# Reading the interface between a minibinder and a Sel1 repeat protein

The target is a Sel1 repeat family protein from Gammaproteobacteria, possibly just one domain of it. Its site is largely helical, mixing hydrophobic side chains with arginines and a lysine. A 94-residue minibinder faces it with helices 2 and 3.

Target: MIADSINNECSMIARFSFRAANRIIDIQNQRGRIYPSRFSLKMLQYSADHGHLSAMSQLGCLLYRSGVGRAVKRSGLEYIRMAAKAGDTEAQFQLGKAYFDGSLTHQDSKAATHWLALAADRGHAQAAEVLSECRREDEAGNSSPVALA

Starting binder: HEIIDKLDKLLKILNNIESNAKTPQEAKDFEIIHDYILNNIKGFKKLVKKALKKGPLSKKQKKQMLEMVEHLKIMIKIFKENYGKGSLEELEKV

Predicted starting complex, target first:
């Protein structure tokens, strides 16, 4: 506990909050709780808001996949975008898949290929599978990508 | 010692938090989180005491330990806001 907190020179509150959230999630899961408690979600949010990339990815995925309602899922996607831009491999996969499916964002096969390729280059097996499908559709369609910001 | 005094105040605050649990799951959540925070404060207090036996704390050590006190305050704040009753005034003064 204390050694981990002292060893980190930046964003110590973010790292501490991330560990606290996940230790509580693990304990509660072992005792039958499937979805994280409000405490754990708030600790993850605190960690993510203080720059912790794994917290952004984890919270983003939880809200995107399991959140109730479109607004909550869009909030999850925004955390995923932040984590993906910062280099988180799982977030890159999720963002690429969102562009491939056109779910909660417009479909964009160029953007999908970009993000899926980044995740696949880092060894993400599912990203590599989706990327292969994305490339086959691009070749079959012969489409020009739409420029995106 | 200043850090020990702060930790003792946090223990008192934590032990006085009255549950607002309305479901069996919330009561279980309260128990697990309360125990987790309690054990963290007690463990950190032991660590601070061990460090003080080796001599005065360096400026870096004191800064890091005070940052840990702030992290514990944040844990208690979130815990109380979601599972407890009453004001945060006493906590904010620590």
């Amino acid at each position: 506990m204390i050694a981990d907190s002292i060893n980190n020179e930046c964003s110590m509150i973010a790292r501490f909050s991330f560990r606290a959230a996940n230790r509580i999630i693990d304990i509660q899961n072992q005792r039958g709780r499937i979805y994280p408690s409000r405490f754990s979600l708030k600790m993850l949010q605190y960690s993510a808001d203080h720059g912790h990339l794994s917290a952004m990815s984890q919270l983003g995925c939880l809200l995107y996949r399991s959140g109730v309602g479109r607004a909550v899922k869009r909030s999850g996607l925004e955390y995923i975008r932040m984590a993906a831009k910062a280099g988180d491999t799982e977030a890159q996969f999720q963002l690429g898949k969102a562009y491939f499916d056109g779910s909660l964002t417009h479909q964009d096969s160029k953007a999908a290929t970009h993000w899926l390729a980044l995740a696949a280059d880092r060894g993400h097996a599912q990203a590599a599978e989706v990327l292969s499908e994305c490339r086959r559709e691009d070749e079959a369609g012969n489409s020009s990508p739409v420029a995106l910001a | 010692h200043e850090i020990i005094d702060k930790l003792d105040k946090l223990l008192k605050i934590l032990n006085n938090i009255e549950s607002n649990a309305k479901t069996p799951q919330e009561a279980k959540d309260f128990e697990i989180i309360h125990d987790y925070i309690l054990n963290n404060i007690k463990g950190f207090k032991k660590l601070v005491k061990k460090a003080l036996k080796k001599g005065p704390l360096s400026k870096k050590q004191k800064k890091q330990m005070l940052e840990m006190v702030e992290h514990l305050k944040i844990m208690i704040k979130i815990f109380k806001e979601n599972y407890g009753k009453g004001s945060l005034e006493e906590l904010e003064k620590v």

Every structure and effect here is computed; none is measured. Substitutions always refer to the binder. Each mutant is built from and compared with the incumbent, the best design so far.

## 1. p.Gln25Leu, p.Phe79Tyr and p.Tyr83Lys

Gln25, in helix 2, rests against target Arg33, while Phe79 and Tyr83, in helix 3, meet target Phe39. This mutant is predicted to be strongly deleterious, with no reliable pose. Making both neighbors of Phe39 more polar may be the problem.

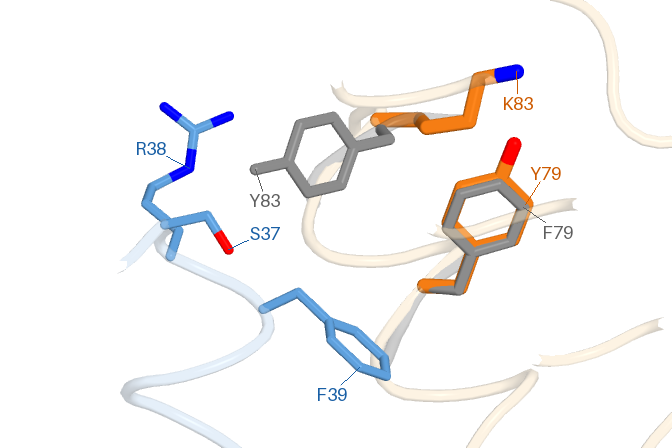
Substitutions p.Phe79Tyr and p.Tyr83Lys, overlaid on the earlier pose near target Arg38 and Phe39, with old side chains gray, new ones orange and target residues blue. Each close-up shows one of several predicted models, with close polar atoms joined by dashes; the description keeps to bonds found in a majority of the models.

## 2. p.Asn82Gln and p.Tyr83Lys

Asn82 only grazes target Arg38 and Lys42, and Tyr83 lies against Phe39. The pair is expected to reduce affinity sharply, and its placement is uncertain. Lys83 is again suspect, since it trades a ring for a positive charge near a basic patch, but it is never tested alone.

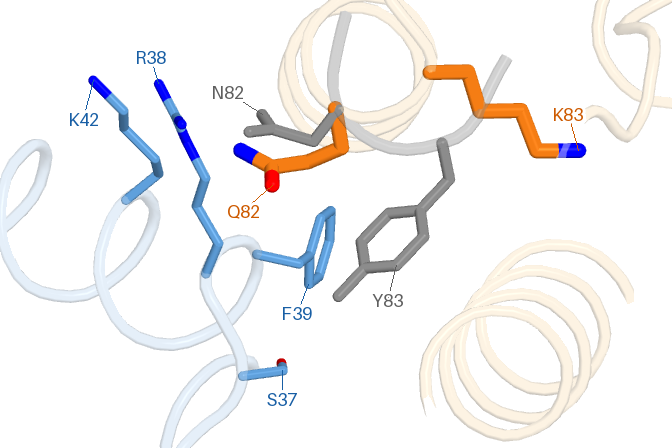
Substitutions p.Asn82Gln and p.Tyr83Lys beside target Arg38, Phe39 and Lys42.

## 3. p.Phe44Tyr and p.Met75Leu

Phe44, in helix 2, has no consistent target contact; Met75, in helix 3, touches target Phe16 and Met43. The change is predicted to be deleterious. Leu75 keeps both partners and Tyr44 gains none, so the contacts leave this unexplained.

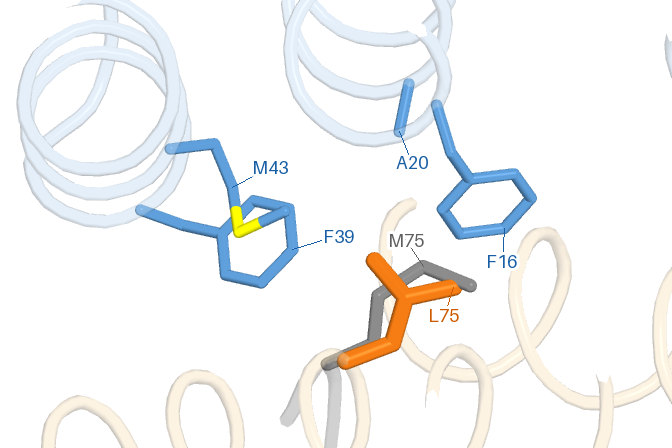
Substitution p.Met75Leu with target Phe16, Phe39 and Met43.

## 4. p.Asp29Tyr and p.Ile33Tyr

In helix 2, Asp29 hydrogen-bonds to target Gln28 and forms a salt bridge with target Arg33. Binder Ile33 contacts target Ile24 and Phe39. A large loss of affinity is expected, and no dependable pose emerges. Tyrosine cannot supply the charge pair, and two added rings may crowd the interface.

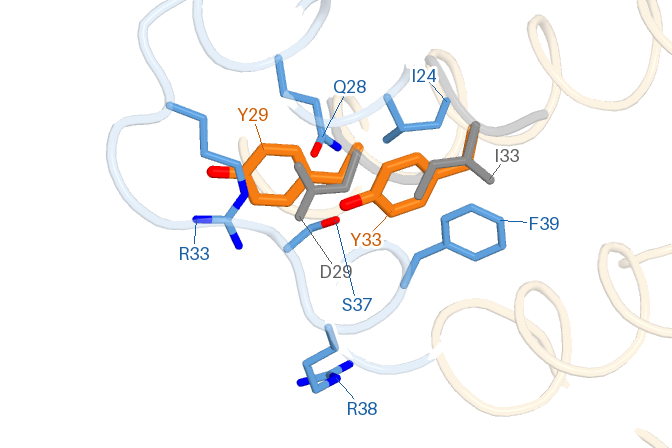
Substitutions p.Asp29Tyr and p.Ile33Tyr, overlaid on the earlier pose near target Ile24, Gln28, Arg33 and Phe39.

## 5. p.Ile33Trp, p.Leu47Ile and p.Met75Tyr

Ile33 sits against target Ile24 and Phe39, and Met75 against Phe16 and Met43. Leu47, in helix 2, lacks a regular target partner. The prediction is strongly deleterious, without a trustworthy pose. Bulky rings at 33 and 75 plausibly overfill spaces suited to slimmer side chains.

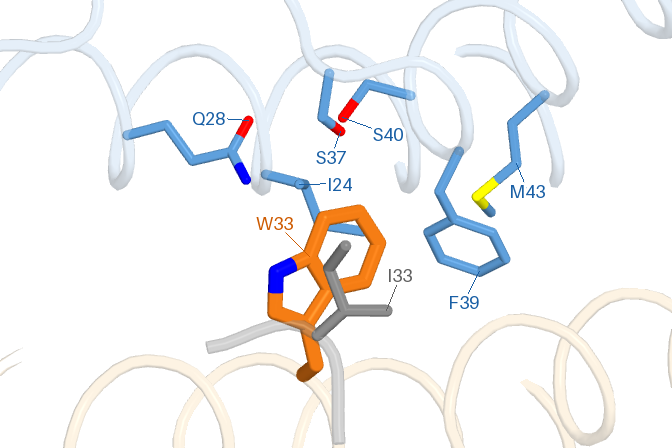
Substitution p.Ile33Trp among target Ile24, Gln28 and Phe39.

## 6. p.Lys12Ser, p.Phe30Arg and p.Ile78Phe

Lys12 (helix 1) and Phe30 (helix 2) make no lasting target contact. Ile78, in helix 3, touches target Phe39, Lys42 and Met43. This combination is expected to enhance affinity and becomes the incumbent, carrying all three substitutions forward.

Phe78 keeps those partners and reaches target Tyr46. Binder Met75 picks up Phe39, while binder Ile74 loses target Ile13. A broader ring between two target aromatics is a reasonable explanation, although Ser12 and Arg30, still without steady contacts, could contribute indirectly.

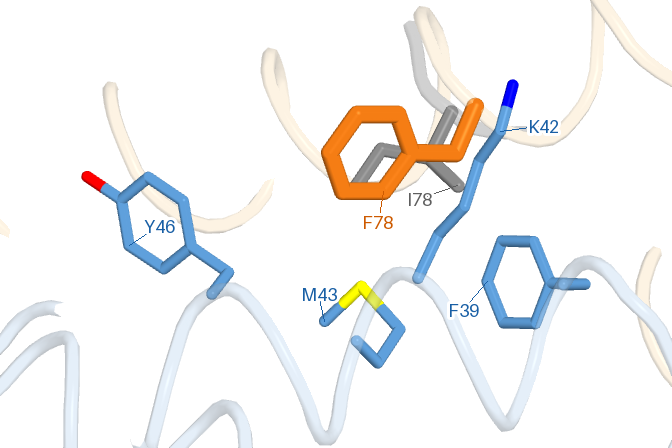
Substitution p.Ile78Phe with target Phe39, Lys42, Met43 and Tyr46.

## 7. p.Phe44Pro, p.Met68Leu and p.Met75Lys

In helix 3, Met68 touches target Phe16, and Met75 now meets Phe39 and Met43. Phe44 has no regular partner. The mutant is predicted to be roughly neutral, so the incumbent stays.

Pro44 and Leu68 hold no target contact, Lys75 retains only Met43, and binder His71 loses target Ser17. Lysine's flexible stem may partly imitate methionine, but the contacts do not explain why these losses, and a proline in a helix, cost so little.

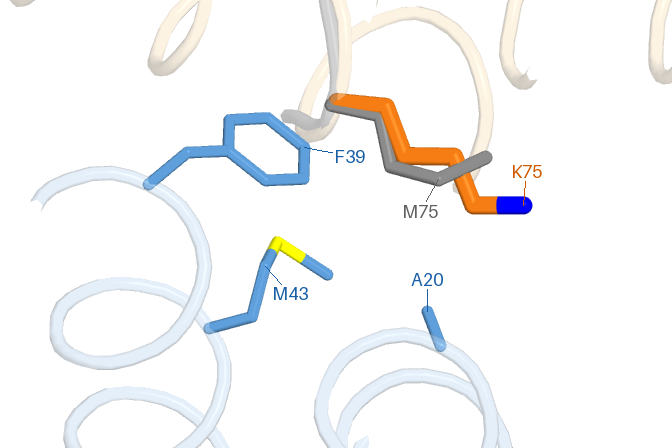
Substitution p.Met75Lys near target Ala20, Phe39 and Met43.

## 8. p.Asp29Glu and p.Glu67Ile

Asp29 engages target Gln28 and Arg33; Glu67, in helix 3, lies against target Met12 and Ile13. Affinity is expected to fall steeply.

Glu29 keeps the salt bridge and touches target Ser37, but loses the Gln28 hydrogen bond. Ile67 adds target Glu9. Binder Lys28 lets go of target Arg31, and His71 of Ser17. One extra methylene at 29 may upset the polar geometry despite the conserved charge, though Ile67 could share responsibility.

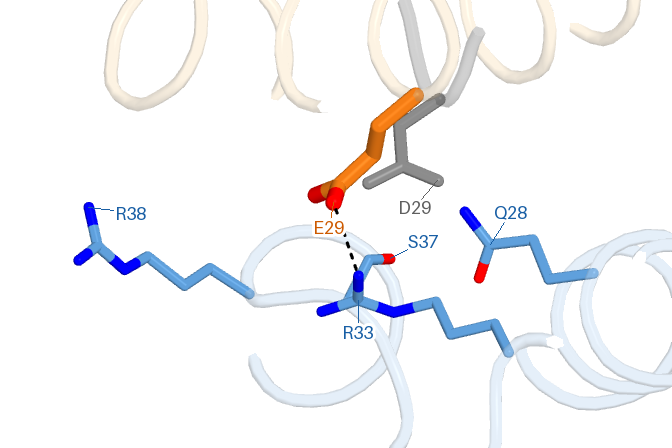
Substitution p.Asp29Glu beside target Gln28, Arg33 and Ser37.

## 9. p.Tyr36Leu, p.Asn40Tyr and p.Glu67Ala

Tyr36, in helix 2, covers target Ala20, Arg23 and Ile24. Nearby Asn40 has no stable partner, and Glu67 meets target Met12 and Ile13. Together these substitutions are predicted to be highly deleterious.

The binder shifts: Leu36 loses Ala20, Tyr40 finds target Phe16, and Ala67 touches only target Glu9. Binder Ile37 and Met75 both leave Phe39, and His71 leaves Ser17. The new ring apparently cannot compensate for packing lost elsewhere.

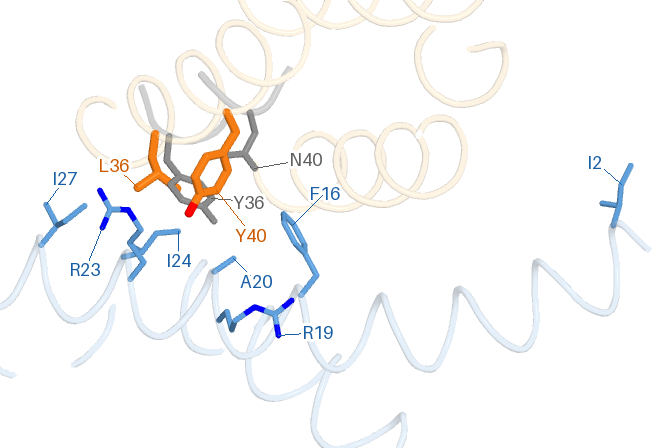
Substitutions p.Tyr36Leu and p.Asn40Tyr with target Phe16, Ala20, Arg23 and Ile24.

## 10. p.Ile32Trp and p.Tyr36Trp

Ile32 nestles against target Ile27, Gln28 and Arg31, one turn from Tyr36 and its Ala20, Arg23 and Ile24 contacts. The mutant is expected to reduce affinity greatly and cannot be placed with confidence. Two neighboring indoles may be too bulky here.

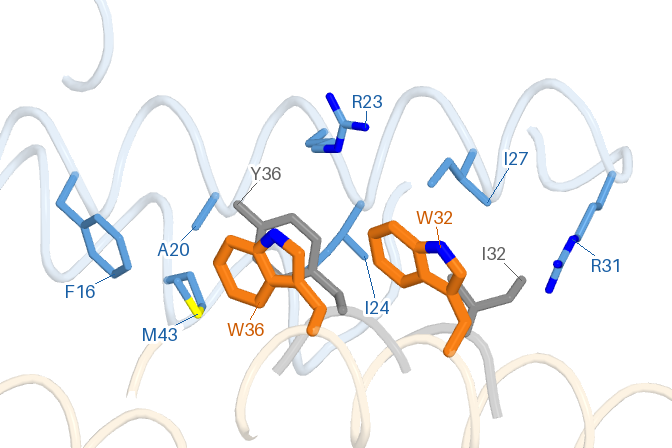
Substitutions p.Ile32Trp and p.Tyr36Trp facing target Arg23, Ile24, Ile27 and Arg31.

## 11. p.Tyr36Leu and p.Gln64Tyr

Tyr36 spans target Ala20, Arg23 and Ile24, whereas Gln64, in helix 3, just brushes target Met12. A strongly deleterious effect is predicted. Tyr64 engages Met12 and Phe16, but Leu36 again misses Ala20. The repetition suggests that tyrosine's reach and shape matter at 36.

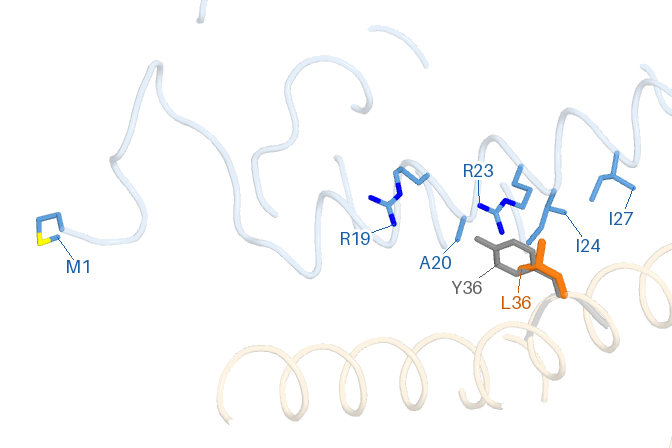
Substitution p.Tyr36Leu near target Ala20, Arg23 and Ile24.

## 12. p.Phe78Glu, p.Phe79Leu and p.Glu81Tyr

Along helix 3, Phe78 contacts target Phe39, Lys42, Met43 and Tyr46, Phe79 touches Phe39, and Glu81 forms a salt bridge with Lys42. These substitutions are expected to reduce affinity.

Glu78 loses Tyr46, Leu79 scarcely reaches Phe39, and Tyr81 has no steady partner. Binder Lys28 also releases target Arg31. Thinner aromatic packing and a carboxylate in mostly hydrophobic surroundings are likely costs.

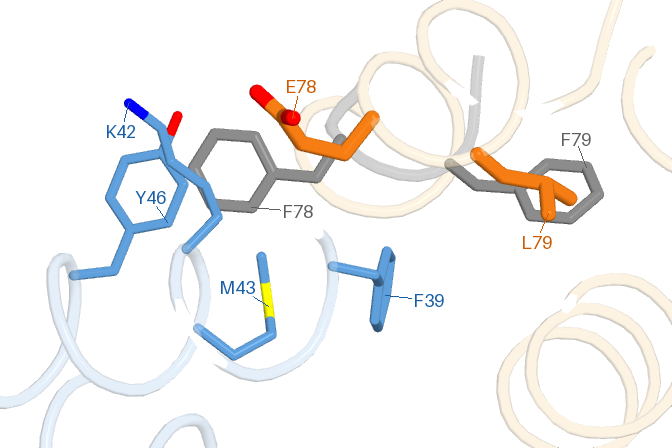
Substitutions p.Phe78Glu and p.Phe79Leu with target Phe39, Lys42, Met43 and Tyr46.

## 13. p.Ile32Leu, p.Tyr36Met and p.Met75Ala

Ile32 and Tyr36 together cover the target helix from Ala20 to Arg31, and Met75 meets target Phe39 and Met43. The mutant is predicted to be severely deleterious, leaving no convincing pose. Losing the ring at 36 and truncating 75 probably weakens packing from both helices.

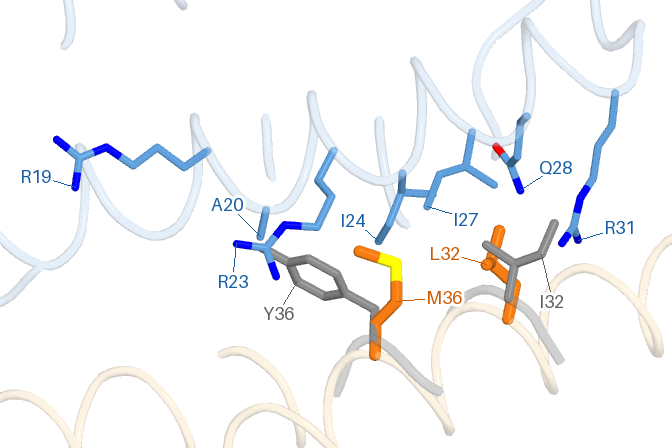
Substitutions p.Ile32Leu and p.Tyr36Met near target Ala20, Arg23, Ile24 and Ile27.

## 14. p.Ile32Leu and p.Glu81Leu

Ile32 touches target Ile27, Gln28 and Arg31, while Glu81 pairs with target Lys42. Predicted affinity is essentially unchanged, and the incumbent remains.

Leu32 preserves all three contacts, making it an unlikely main cause of the previous result. Leu81 gives up the salt bridge, binder Lys28 loses Arg31, and His71 loses Ser17. These interactions appear dispensable here.

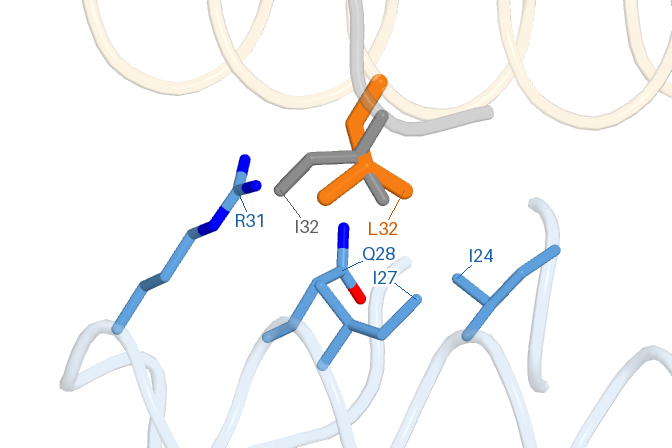
Substitution p.Ile32Leu against target Ile27, Gln28 and Arg31.

## 15. p.His71Trp and p.Asn82Leu

In helix 3, His71 lies against target Ile13, Phe16 and Ser17, and Asn82 skims Arg38, Phe39 and Lys42. The pair is predicted to be beneficial and gives the new incumbent.

Trp71 keeps Ile13 and Phe16 and hydrogen-bonds to Ser17. Leu82 now packs against all three neighbors. Binder Met68 gains target Met12, while Lys28 loses its packing against Arg31. Indole offers broad surface plus a hydrogen-bond donor, and leucine may suit the aliphatic stems of arginine and lysine. Either or both could account for the gain.

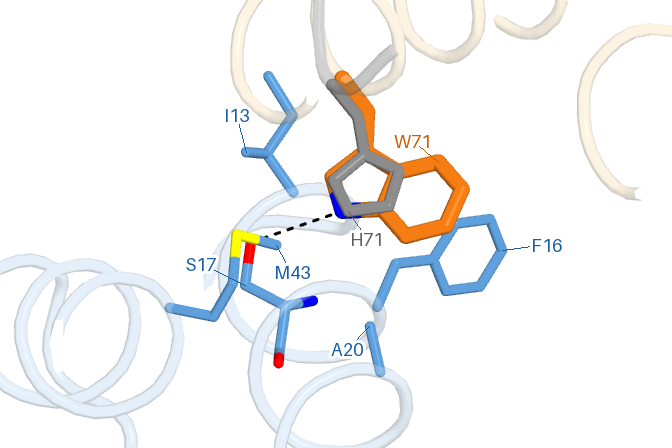
Substitution p.His71Trp with target Ile13, Phe16 and Ser17.

## What this target wants

The best design is mutant 15, carrying p.Lys12Ser, p.Phe30Arg, p.His71Trp, p.Ile78Phe and p.Asn82Leu. Its modelled interface is confident, and it is expected to bind far better than the starting binder.

Final binder: HEIIDKLDKLLSILNNIESNAKTPQEAKDREIIHDYILNNIKGFKKLVKKALKKGPLSKKQKKQMLEMVEWLKIMIKFFKELYGKGSLEELEKV

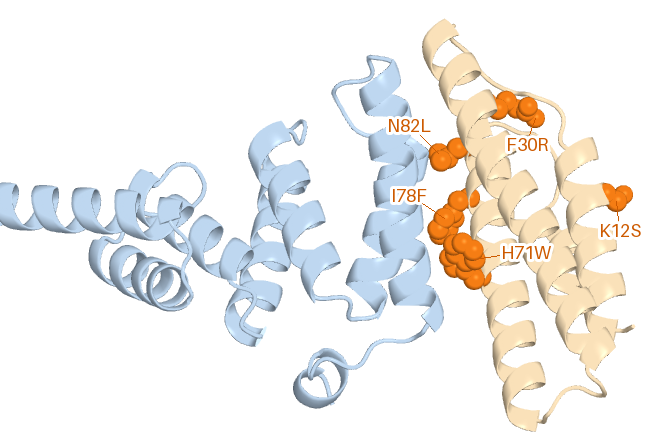
The final complex, with the target pale blue, the binder pale orange and side chains differing from the start as orange spheres.

On binder helix 2, the predictions favor a short acid at 29 for target Gln28 and Arg33, medium aliphatic side chains at 32 and 33, and tyrosine at 36 over target Ala20, Arg23 and Ile24.

On helix 3, they favor tryptophan at 71 beside target Phe16 and Ser17, and phenylalanine at 78 reaching Tyr46. Around target Phe39, they favor a long, flexible side chain at 75, leucine at 82, and retaining the rings at 79 and 83.

They disfavor large aromatics at 32, 33 and 75, replacing Asp29 or Tyr36, glutamate at 78 and lysine at 83. Every mutant combines substitutions, so each single-position preference remains an inference.